Designing a nanobody against a DUF2200 domain-containing protein from Agarivorans

Target sequence: MKSTQEQDDQIANMVFSKIYPLYLTKVEKKARTSNELNQVISWLTGYSEAVLQKHINGSATFEAFFADATINPNAKLITGKICGYKVEEIDNPITQQVRYLDKLVDELAKGHELKKILRSA

Starting nanobody, numbered sequentially along its chain: QVQLVETGGGLVQPGGSLKLSCAASGSISDLYAVGWYRQAPGKQRELVATMNIEGVIKSEDSVKGRFTISRDNAKNTVYLQMNSLKPEDTAVYYCNAQDYFKGFAHYWGQGTQVTVSS

The predicted pose of the binder on its target:
């Protein structure tokens, strides 16, 4: 299923620091930690802890957040459905990167082992 | 699934006020957006007012200055204060929520009738 231009624009313009608390609440309800969440985000984006903390406390949109990131080359191994979409079939690059993160957060919340969440070849 | 239940509708004279309430079955602080829509007979459902987690409030031009959306996270309740009511505000009013983790899926209440008539 393809996203619309309007949906892609909405996602790109969302502010990362305003969505991060939703991610944190989701994983903490399942006895996971902010440290584990931040490791997942750092793995996906290539951000150091310091840069990630600036974004957590900042105002970057998802577009800006991902534009400065170095996406892990193993992100392409992230497959399956999230939010009704197969992640590997998403056309818009920013939308796909956001859905990569959503998928990894979902796996944390479902109790998957961190070393399996952080894809390796 | 979030379940939404509206109360507070009724019959009111032009110029009057009503306050609608929407009780949610889950935490509204976990939702991306909450809001109110309305549908008059023979018309399409239209936005009245929404507020999202980023602090953005949107409302239809015809209700600006007259209607105020608010929320009480502790009570899991969304409100719509409607002042200076006009006959054209007559409609069924629906509570709405959007869940980020369900692809911004819309959840709707059953609706509550507001009738503005002299």
């Amino acid at each position: 299923m393809k996203s619309t231009q309007e949906q892609d624009d909405q996602i790109a313009n969302m502010v990362f620091s305003k969505i991060y608390p939703l991610y944190l609440t989701k994983v903490e309800k399942k006895a996971r930690t902010s440290n584990e969440l931040n490791q997942v985000i750092s793995w996906l984006t290539g951000y150091s802890e310091a840069v990630l903390q600036k974004h957590i406390n900042g105002s970057a949109t998802f577009e800006a957040f991902f534009a400065d990131a170095t996406i892990n080359p193993n992100a392409k191994l992230i497959t399956g459905k999230i939010c009704g979409y197969k992640v590997e079939e998403i056309d818009n690059p920013i939308t796909q990167q956001v859905r990569y993160l959503d998928k990894l957060v979902d796996e944390l919340a479902k109790g998957h082992e961190l070393k399996k969440i952080l894809r390796s070849a | 699934q979030v379940q939404l239940v509206e109360t507070g509708g009724g019959l009111v004279q032009p110029g009057g006020s009503l306050k609608l309430s929407c009780a949610a079955s889950g935490s509204i602080s976990d939702l991306y957006a909450v809001g109110w829509y309305r549908q008059a007979p023979g018309k399409q459902r239209e936005l009245v007012a929404t507020m999202n987690i980023e602090g953005v409030i949107k409302s239809e031009d015809s209700v600006k200055g007259r209607f105020t959306i608010s929320r009480d996270n502790a009570k899991n309740t969304v409100y719509l204060q409607m002042n200076s009511l006009k006959p054209e505000d007559t409609a069924v009013y629906y509570c709405n929520a959007q869940d980020y983790f369900k692809g911004f899926a819309h959840y709707w209440g059953q609706g509550t009738q507001v009738t503005v008539s002299s």

All structures here are computed, and effects on binding are judged from those models rather than measured.

1. What does Phe101Lys do in the nanobody's CDR3? Predicted binding is greatly reduced relative to the starting design, our first baseline. Phe101 lies against the target's helical Leu22, Tyr23 and Lys26, whereas the mutant cannot be placed reliably. Lysine probably suits this spot poorly because it removes a broad nonpolar ring and brings positive charge near the target's Lys26.

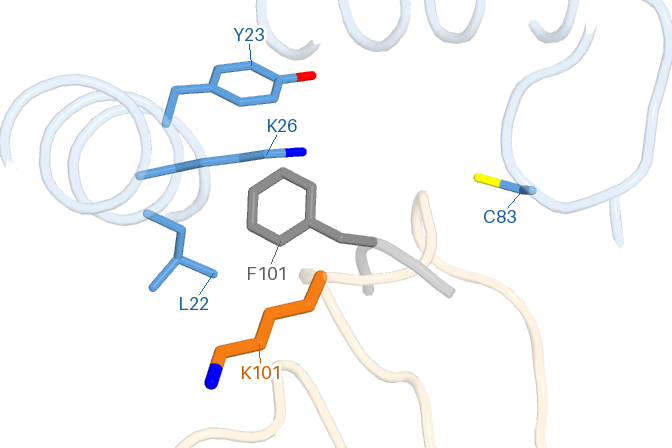
Phe101Lys near target Leu22, Tyr23, Lys26 and Cys83, with the old side chain gray, the new one orange and target residues blue. Throughout, dashed lines are the polar contacts of just the one model drawn; only those that persist from model to model count as bonds in the text.

2. How does Glu54Ile/Tyr100Lys fare? It ranks far worse, with no dependable binding position. In the baseline, Glu54 of CDR2 hydrogen-bonds to the backbone of target Val15 and rests against Lys18. Tyr100 of CDR3 nestles among the target's Met14, Ile19, Leu22, Tyr23 and Asp102, hydrogen-bonding to the last two. Either loss could matter.

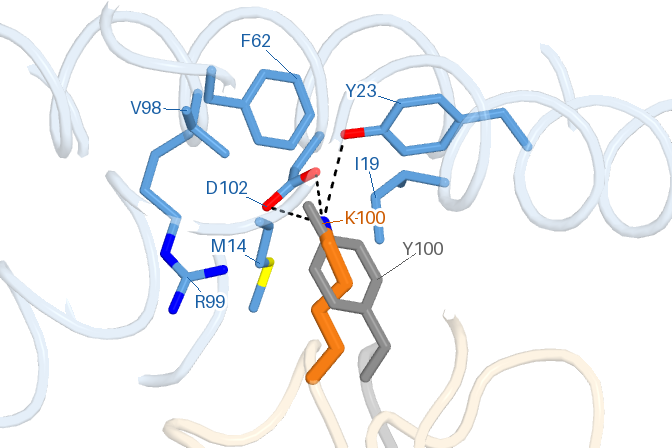
Tyr100Lys with target residues including Met14, Ile19, Tyr23 and Asp102.

3. What about Tyr100Lys/Phe104Leu, both in CDR3? The pair is computed to be strongly unfavorable, and the complex is again uncertain. Both original rings touch the target's Met14, so together these mutations remove much of the aromatic surface that meets this loop residue. Leucine's own effect cannot be separated out.

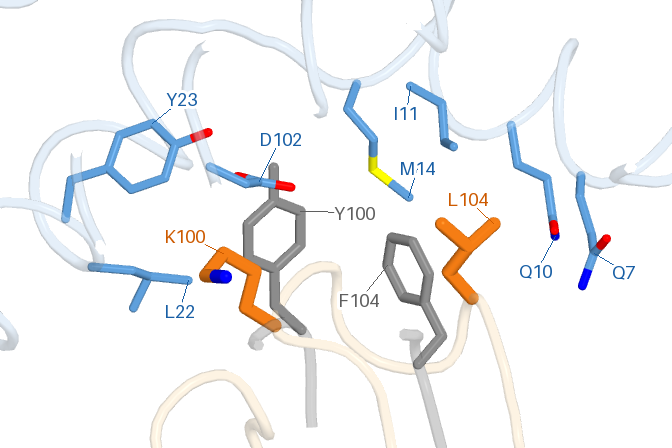
Tyr100Lys/Phe104Leu with target residues including Gln10, Met14, Tyr23 and Asp102.

4. What happens with Tyr100Lys/Gly103Arg? Predicted binding falls sharply, and no trustworthy arrangement emerges. Gly103 of CDR3 only grazes the target's Cys83 and Arg99, so it has few contacts to lose. Tyr100Lys is common to this trial and the previous two, which suggests that lysine cannot replace tyrosine's ring and hydroxyl, even with the target's acidic Asp102 nearby.

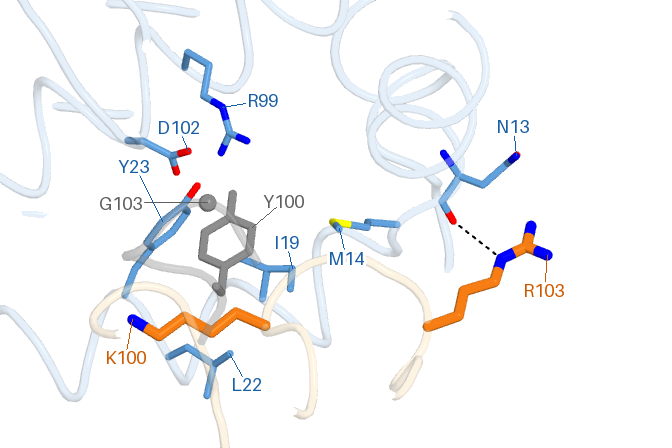
Tyr100Lys/Gly103Arg with target residues including Met14, Tyr23, Arg99 and Asp102.

5. Where does Asp30Ser/Phe101Ile rank? It ranks far below the baseline, with its placement unresolved. Asp30 in CDR1 forms a salt bridge with target Lys29, which neutral serine cannot make. Isoleucine keeps position 101 nonpolar but lacks the flat face that meets the target's Leu22, Tyr23 and Lys26. The cost could come from either mutation.

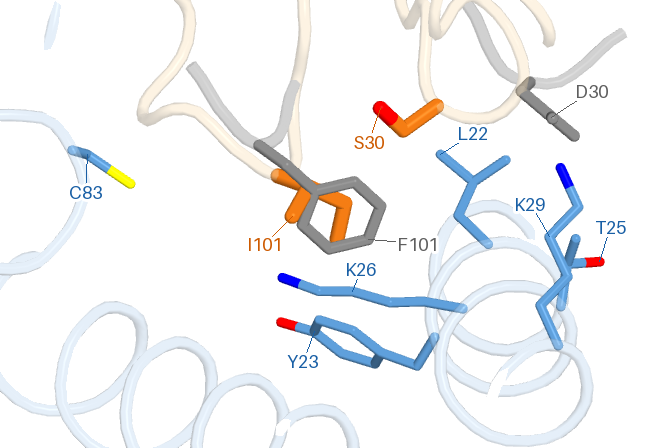
Asp30Ser/Phe101Ile with target residues including Leu22, Tyr23, Lys26 and Lys29.

6. What does Gly103Arg do alone? Predicted binding is reduced. Arginine reaches further than glycine, hydrogen-bonding to the backbone of target Cys83 and leaning against Tyr85 in the same loop. These added contacts do not explain the decline, though a positive charge near the target's Arg99 may be a liability.

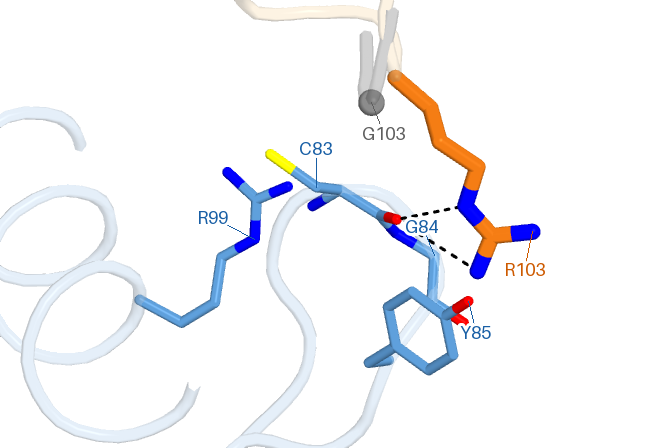
Gly103Arg with target Cys83, Gly84, Tyr85 and Arg99.

7. How does Glu54Val play out in CDR2? It is computed to be unfavorable. The hydrogen bond to the target's Val15 backbone and the contact with Lys18 disappear, and valine merely brushes Pro21. The nanobody's Tyr32 and Ile53 gain contacts with target Leu22 and Pro21, respectively, suggesting a shifted fit. Valine may be too short to fill glutamate's place.

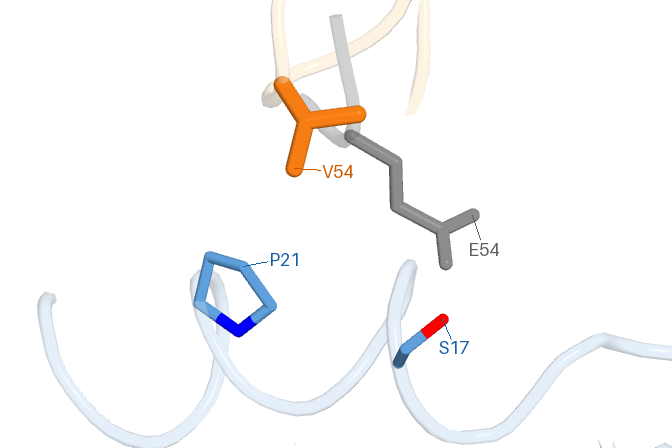
Glu54Val with target Ser17 and Pro21, the old binder laid onto the new pose.

8. What comes of Glu54Phe/Gly103Asn? The combination ranks worse. Phe54 keeps contact with target Lys18, but its ring cannot hydrogen-bond to the Val15 backbone. Asn103 settles against the target's Cys83 and hydrogen-bonds to Arg99. One position loses a polar contact while the other gains one, and this trial alone cannot separate their effects.

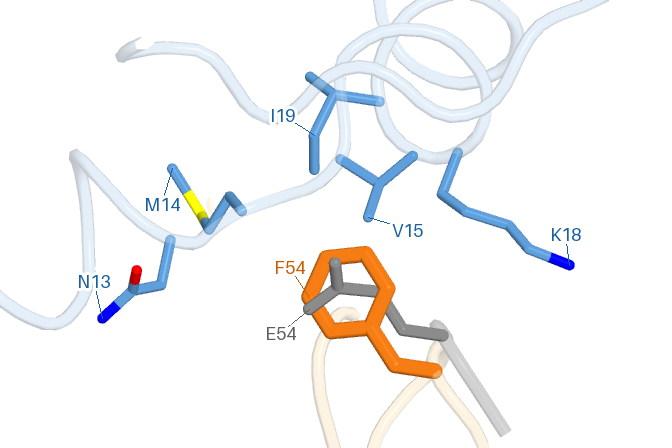
Glu54Phe with target Asn13, Met14, Val15, Lys18 and Ile19.

9. What is the effect of Tyr32Gln/Phe101Asp? Predicted binding is much reduced, and the model finds no convincing fit. Tyr32 in CDR1 normally covers the target's Met14 and Ile19, while Phe101 covers Leu22, Tyr23 and Lys26. Replacing both rings with smaller polar groups probably leaves this largely hydrophobic surface poorly matched.

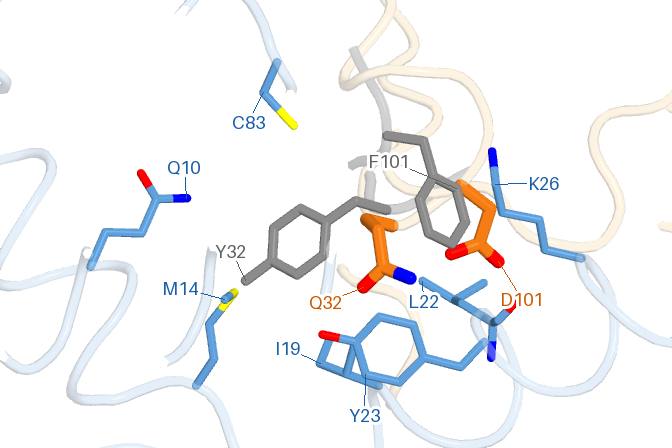
Tyr32Gln/Phe101Asp laid onto the earlier design's pose, with target residues including Met14, Ile19, Leu22 and Tyr23.

10. How does Ile28Leu/Glu54Asn compare? It ranks below the baseline. Position 28 in CDR1 makes no lasting target contact with either side chain. Asn54 touches target Val15 and hydrogen-bonds to the backbone of Asn13 instead, giving up Lys18, while the nanobody's Phe104 gains contact with target Ile11. Asparagine's shorter reach may be the problem, although an indirect effect of Leu28 remains possible.

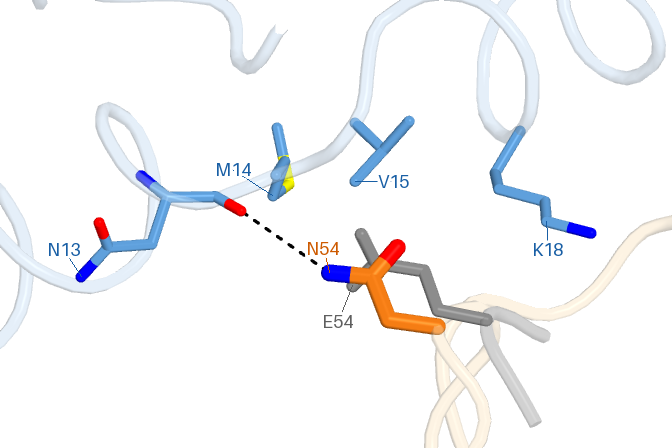
Glu54Asn with target Asn13, Met14, Val15 and Lys18.

11. What follows from Phe101His/Gly103Tyr? The pair is computed to be highly unfavorable, leaving the binding position in doubt. Histidine offers the target's Leu22, Tyr23 and Lys26 a smaller, more polar ring. Tyrosine adds considerable bulk where glycine scarcely met the target's Cys83 and Arg99. Either could disturb the fit of CDR3.

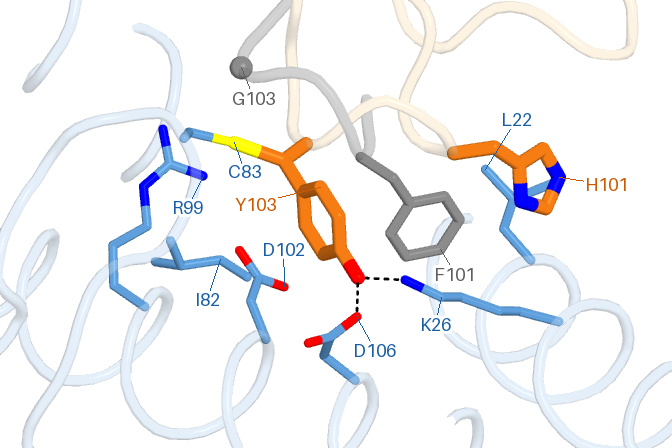
Phe101His/Gly103Tyr with target residues including Leu22, Lys26, Cys83 and Arg99.

12. And Tyr32Ser/Phe101Ile? This variant ranks far worse and cannot be docked with confidence. Serine is probably too small to cover the target's Met14 and Ile19 as Tyr32 does. Phe101Ile also appeared in trial 5 with a similar outcome, making it a suspect, though it is never tested alone.

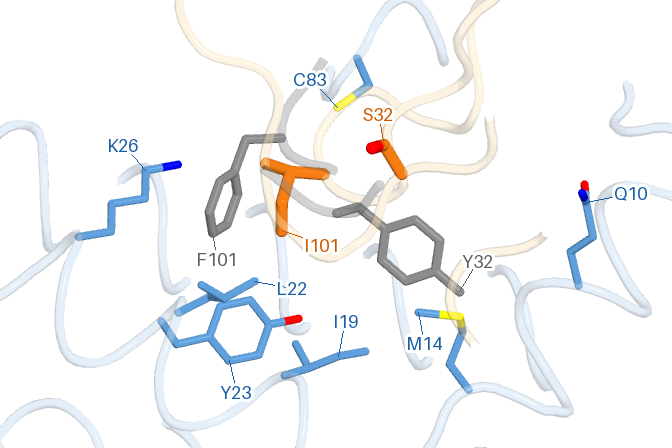
Tyr32Ser/Phe101Ile with target residues including Met14, Ile19, Leu22 and Tyr23.

13. What does Ser29Leu do in CDR1? Predicted binding drops steeply, with no reliable complex. Ser29 has only a glancing contact with target Leu22, so lost contacts do not account for this. A branched, nonpolar side chain here might alter the shape of CDR1, but that is conjecture.

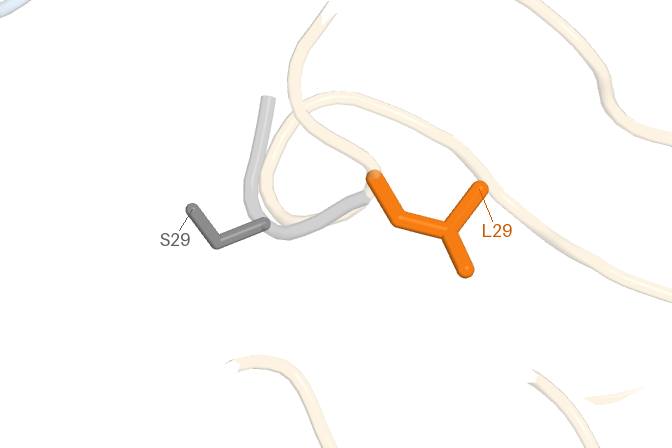
Ser29Leu laid onto the earlier design's pose, with no target residue close enough to be drawn.

14. How does Gly103Asn fare by itself? Predicted binding is improved, and this design becomes the baseline. Where glycine hardly reached the target, asparagine hydrogen-bonds to the helical Gln7 and Arg99 and rests against Cys83. Its compact, neutral amide can both donate and accept hydrogen bonds, which may suit this site better than arginine's long, charged side chain. The result also points to Glu54Phe as the burden in trial 8.

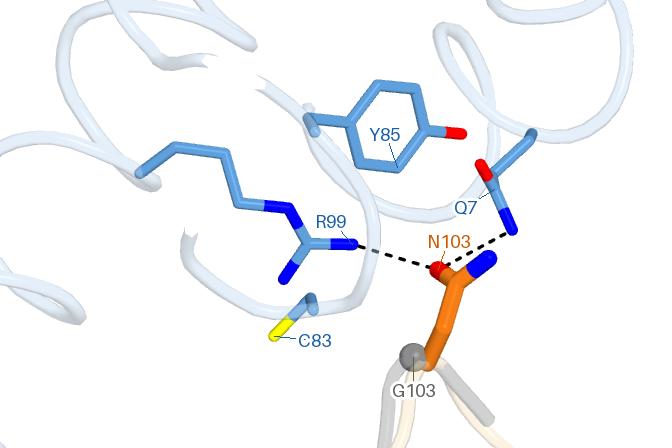
Gly103Asn with target Gln7, Cys83, Tyr85 and Arg99.

15. What happens when Ser29Gln/Glu54Met is added? The pair is computed to be favorable and joins Asn103 in the baseline. Gln29, like serine, just skims target Leu22. Met54 gives up the backbone hydrogen bond but lies along the target's Met14, Val15, Lys18 and Ile19. Its long, flexible, nonpolar chain may follow this surface better than valine, phenylalanine or asparagine, although Gln29 could share the credit. Elsewhere, Tyr32 gains a hydrogen bond to target Gln10 and Phe104 reaches target Gln7, while Tyr32 and Tyr100 lose touch with target Ile19, and Tyr100 with Leu22 too.

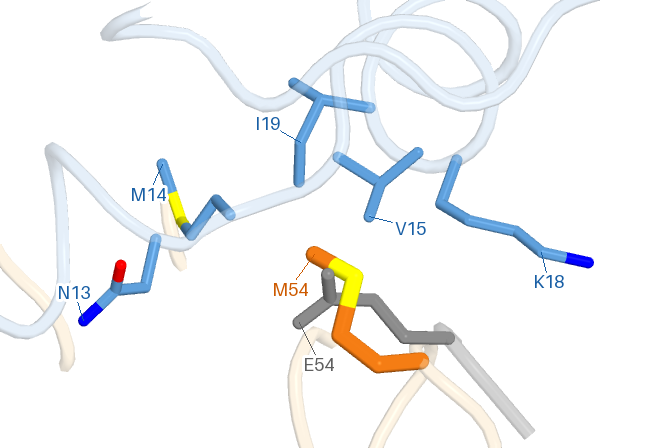
Glu54Met with target Asn13, Met14, Val15, Lys18 and Ile19.

16. What does Phe101Met do to this baseline? It ranks much worse, so phenylalanine stays. Methionine meets the same target residues, Leu22, Tyr23 and Lys26. The nanobody's Tyr100 even regains target Ile19, and Asn103 adds a hydrogen bond to the target's Cys83 backbone. The contacts do not explain the drop, but a need for phenylalanine's broad, rigid face would fit every substitution tried here.

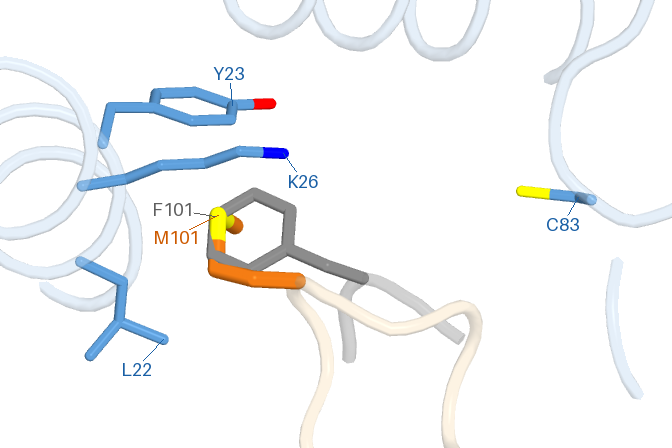
Phe101Met with target Leu22, Tyr23, Lys26 and Cys83.

17. How does Leu31Tyr/Ala33Gly turn out in CDR1? Predicted binding is improved, and both mutations are kept. Neither original residue contacts the target consistently; afterward, Tyr31 only brushes target Leu22 and Gly33 stays clear. However, Tyr32 regains target Ile19 and Tyr100 regains Ile19 and Leu22, while Phe104 loses target Gln7. The benefit may be indirect, through better seating of these tyrosines, and cannot be assigned to either mutation.

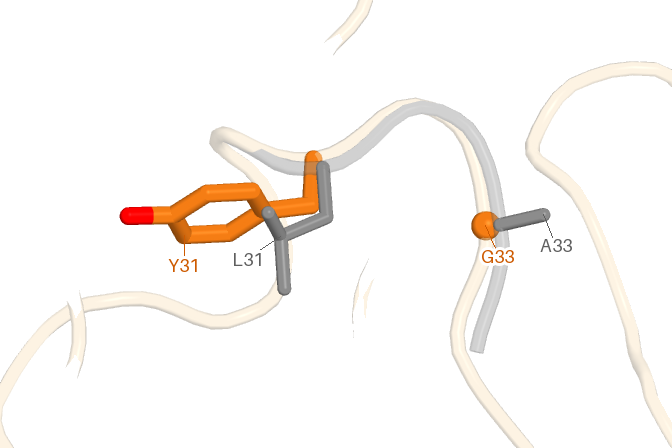
Leu31Tyr/Ala33Gly, with no target residue close enough to be drawn.

The best design overall carries Ser29Gln/Leu31Tyr/Ala33Gly/Glu54Met/Gly103Asn. It ranks far better than the start, and its interface is predicted with confidence.

Final sequence: QVQLVETGGGLVQPGGSLKLSCAASGSIQDYYGVGWYRQAPGKQRELVATMNIMGVIKSEDSVKGRFTISRDNAKNTVYLQMNSLKPEDTAVYYCNAQDYFKNFAHYWGQGTQVTVSS

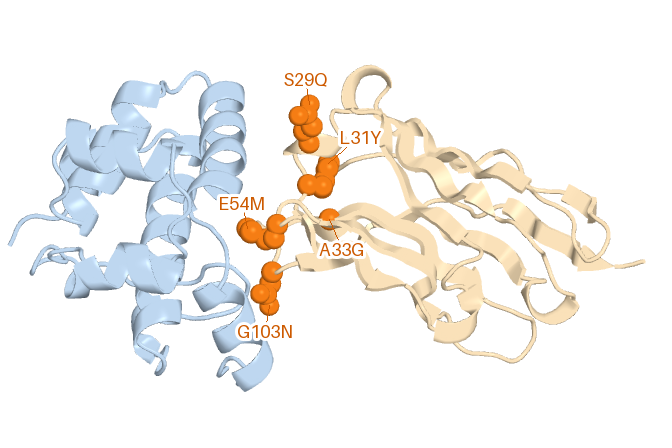
The final complex, with the target pale blue, the binder pale orange and side chains that differ from the start as orange spheres.

The predictions favor a binder that covers the target's Met14, Ile19, Leu22 and Tyr23 with aromatic side chains. Phe101 has the clearest support, since even methionine is computed to be a poor substitute. Tyr100 and Tyr32 combine ring contacts with hydrogen bonds to target Asp102 and Gln10, respectively, though both were only changed alongside other residues. Ile53 against target Leu22 and Phe104 against target Gln10 and Met14 complete this surface.

Around it, the models favor a compact, neutral asparagine at binder position 103, between the target's Gln7 and Arg99. They also favor a flexible methionine at 54 along target Met14 to Ile19, tested together with Gln29. Asp30 retains its salt bridge to target Lys29, and the Tyr31/Gly33 pair appears to help indirectly.

The predictions argue against replacing the central aromatic rings, and against arginine at binder position 103, leucine at 29, and short or bulky rigid side chains at 54. Extra contacts alone are a poor guide, as several variants gain them and still rank worse.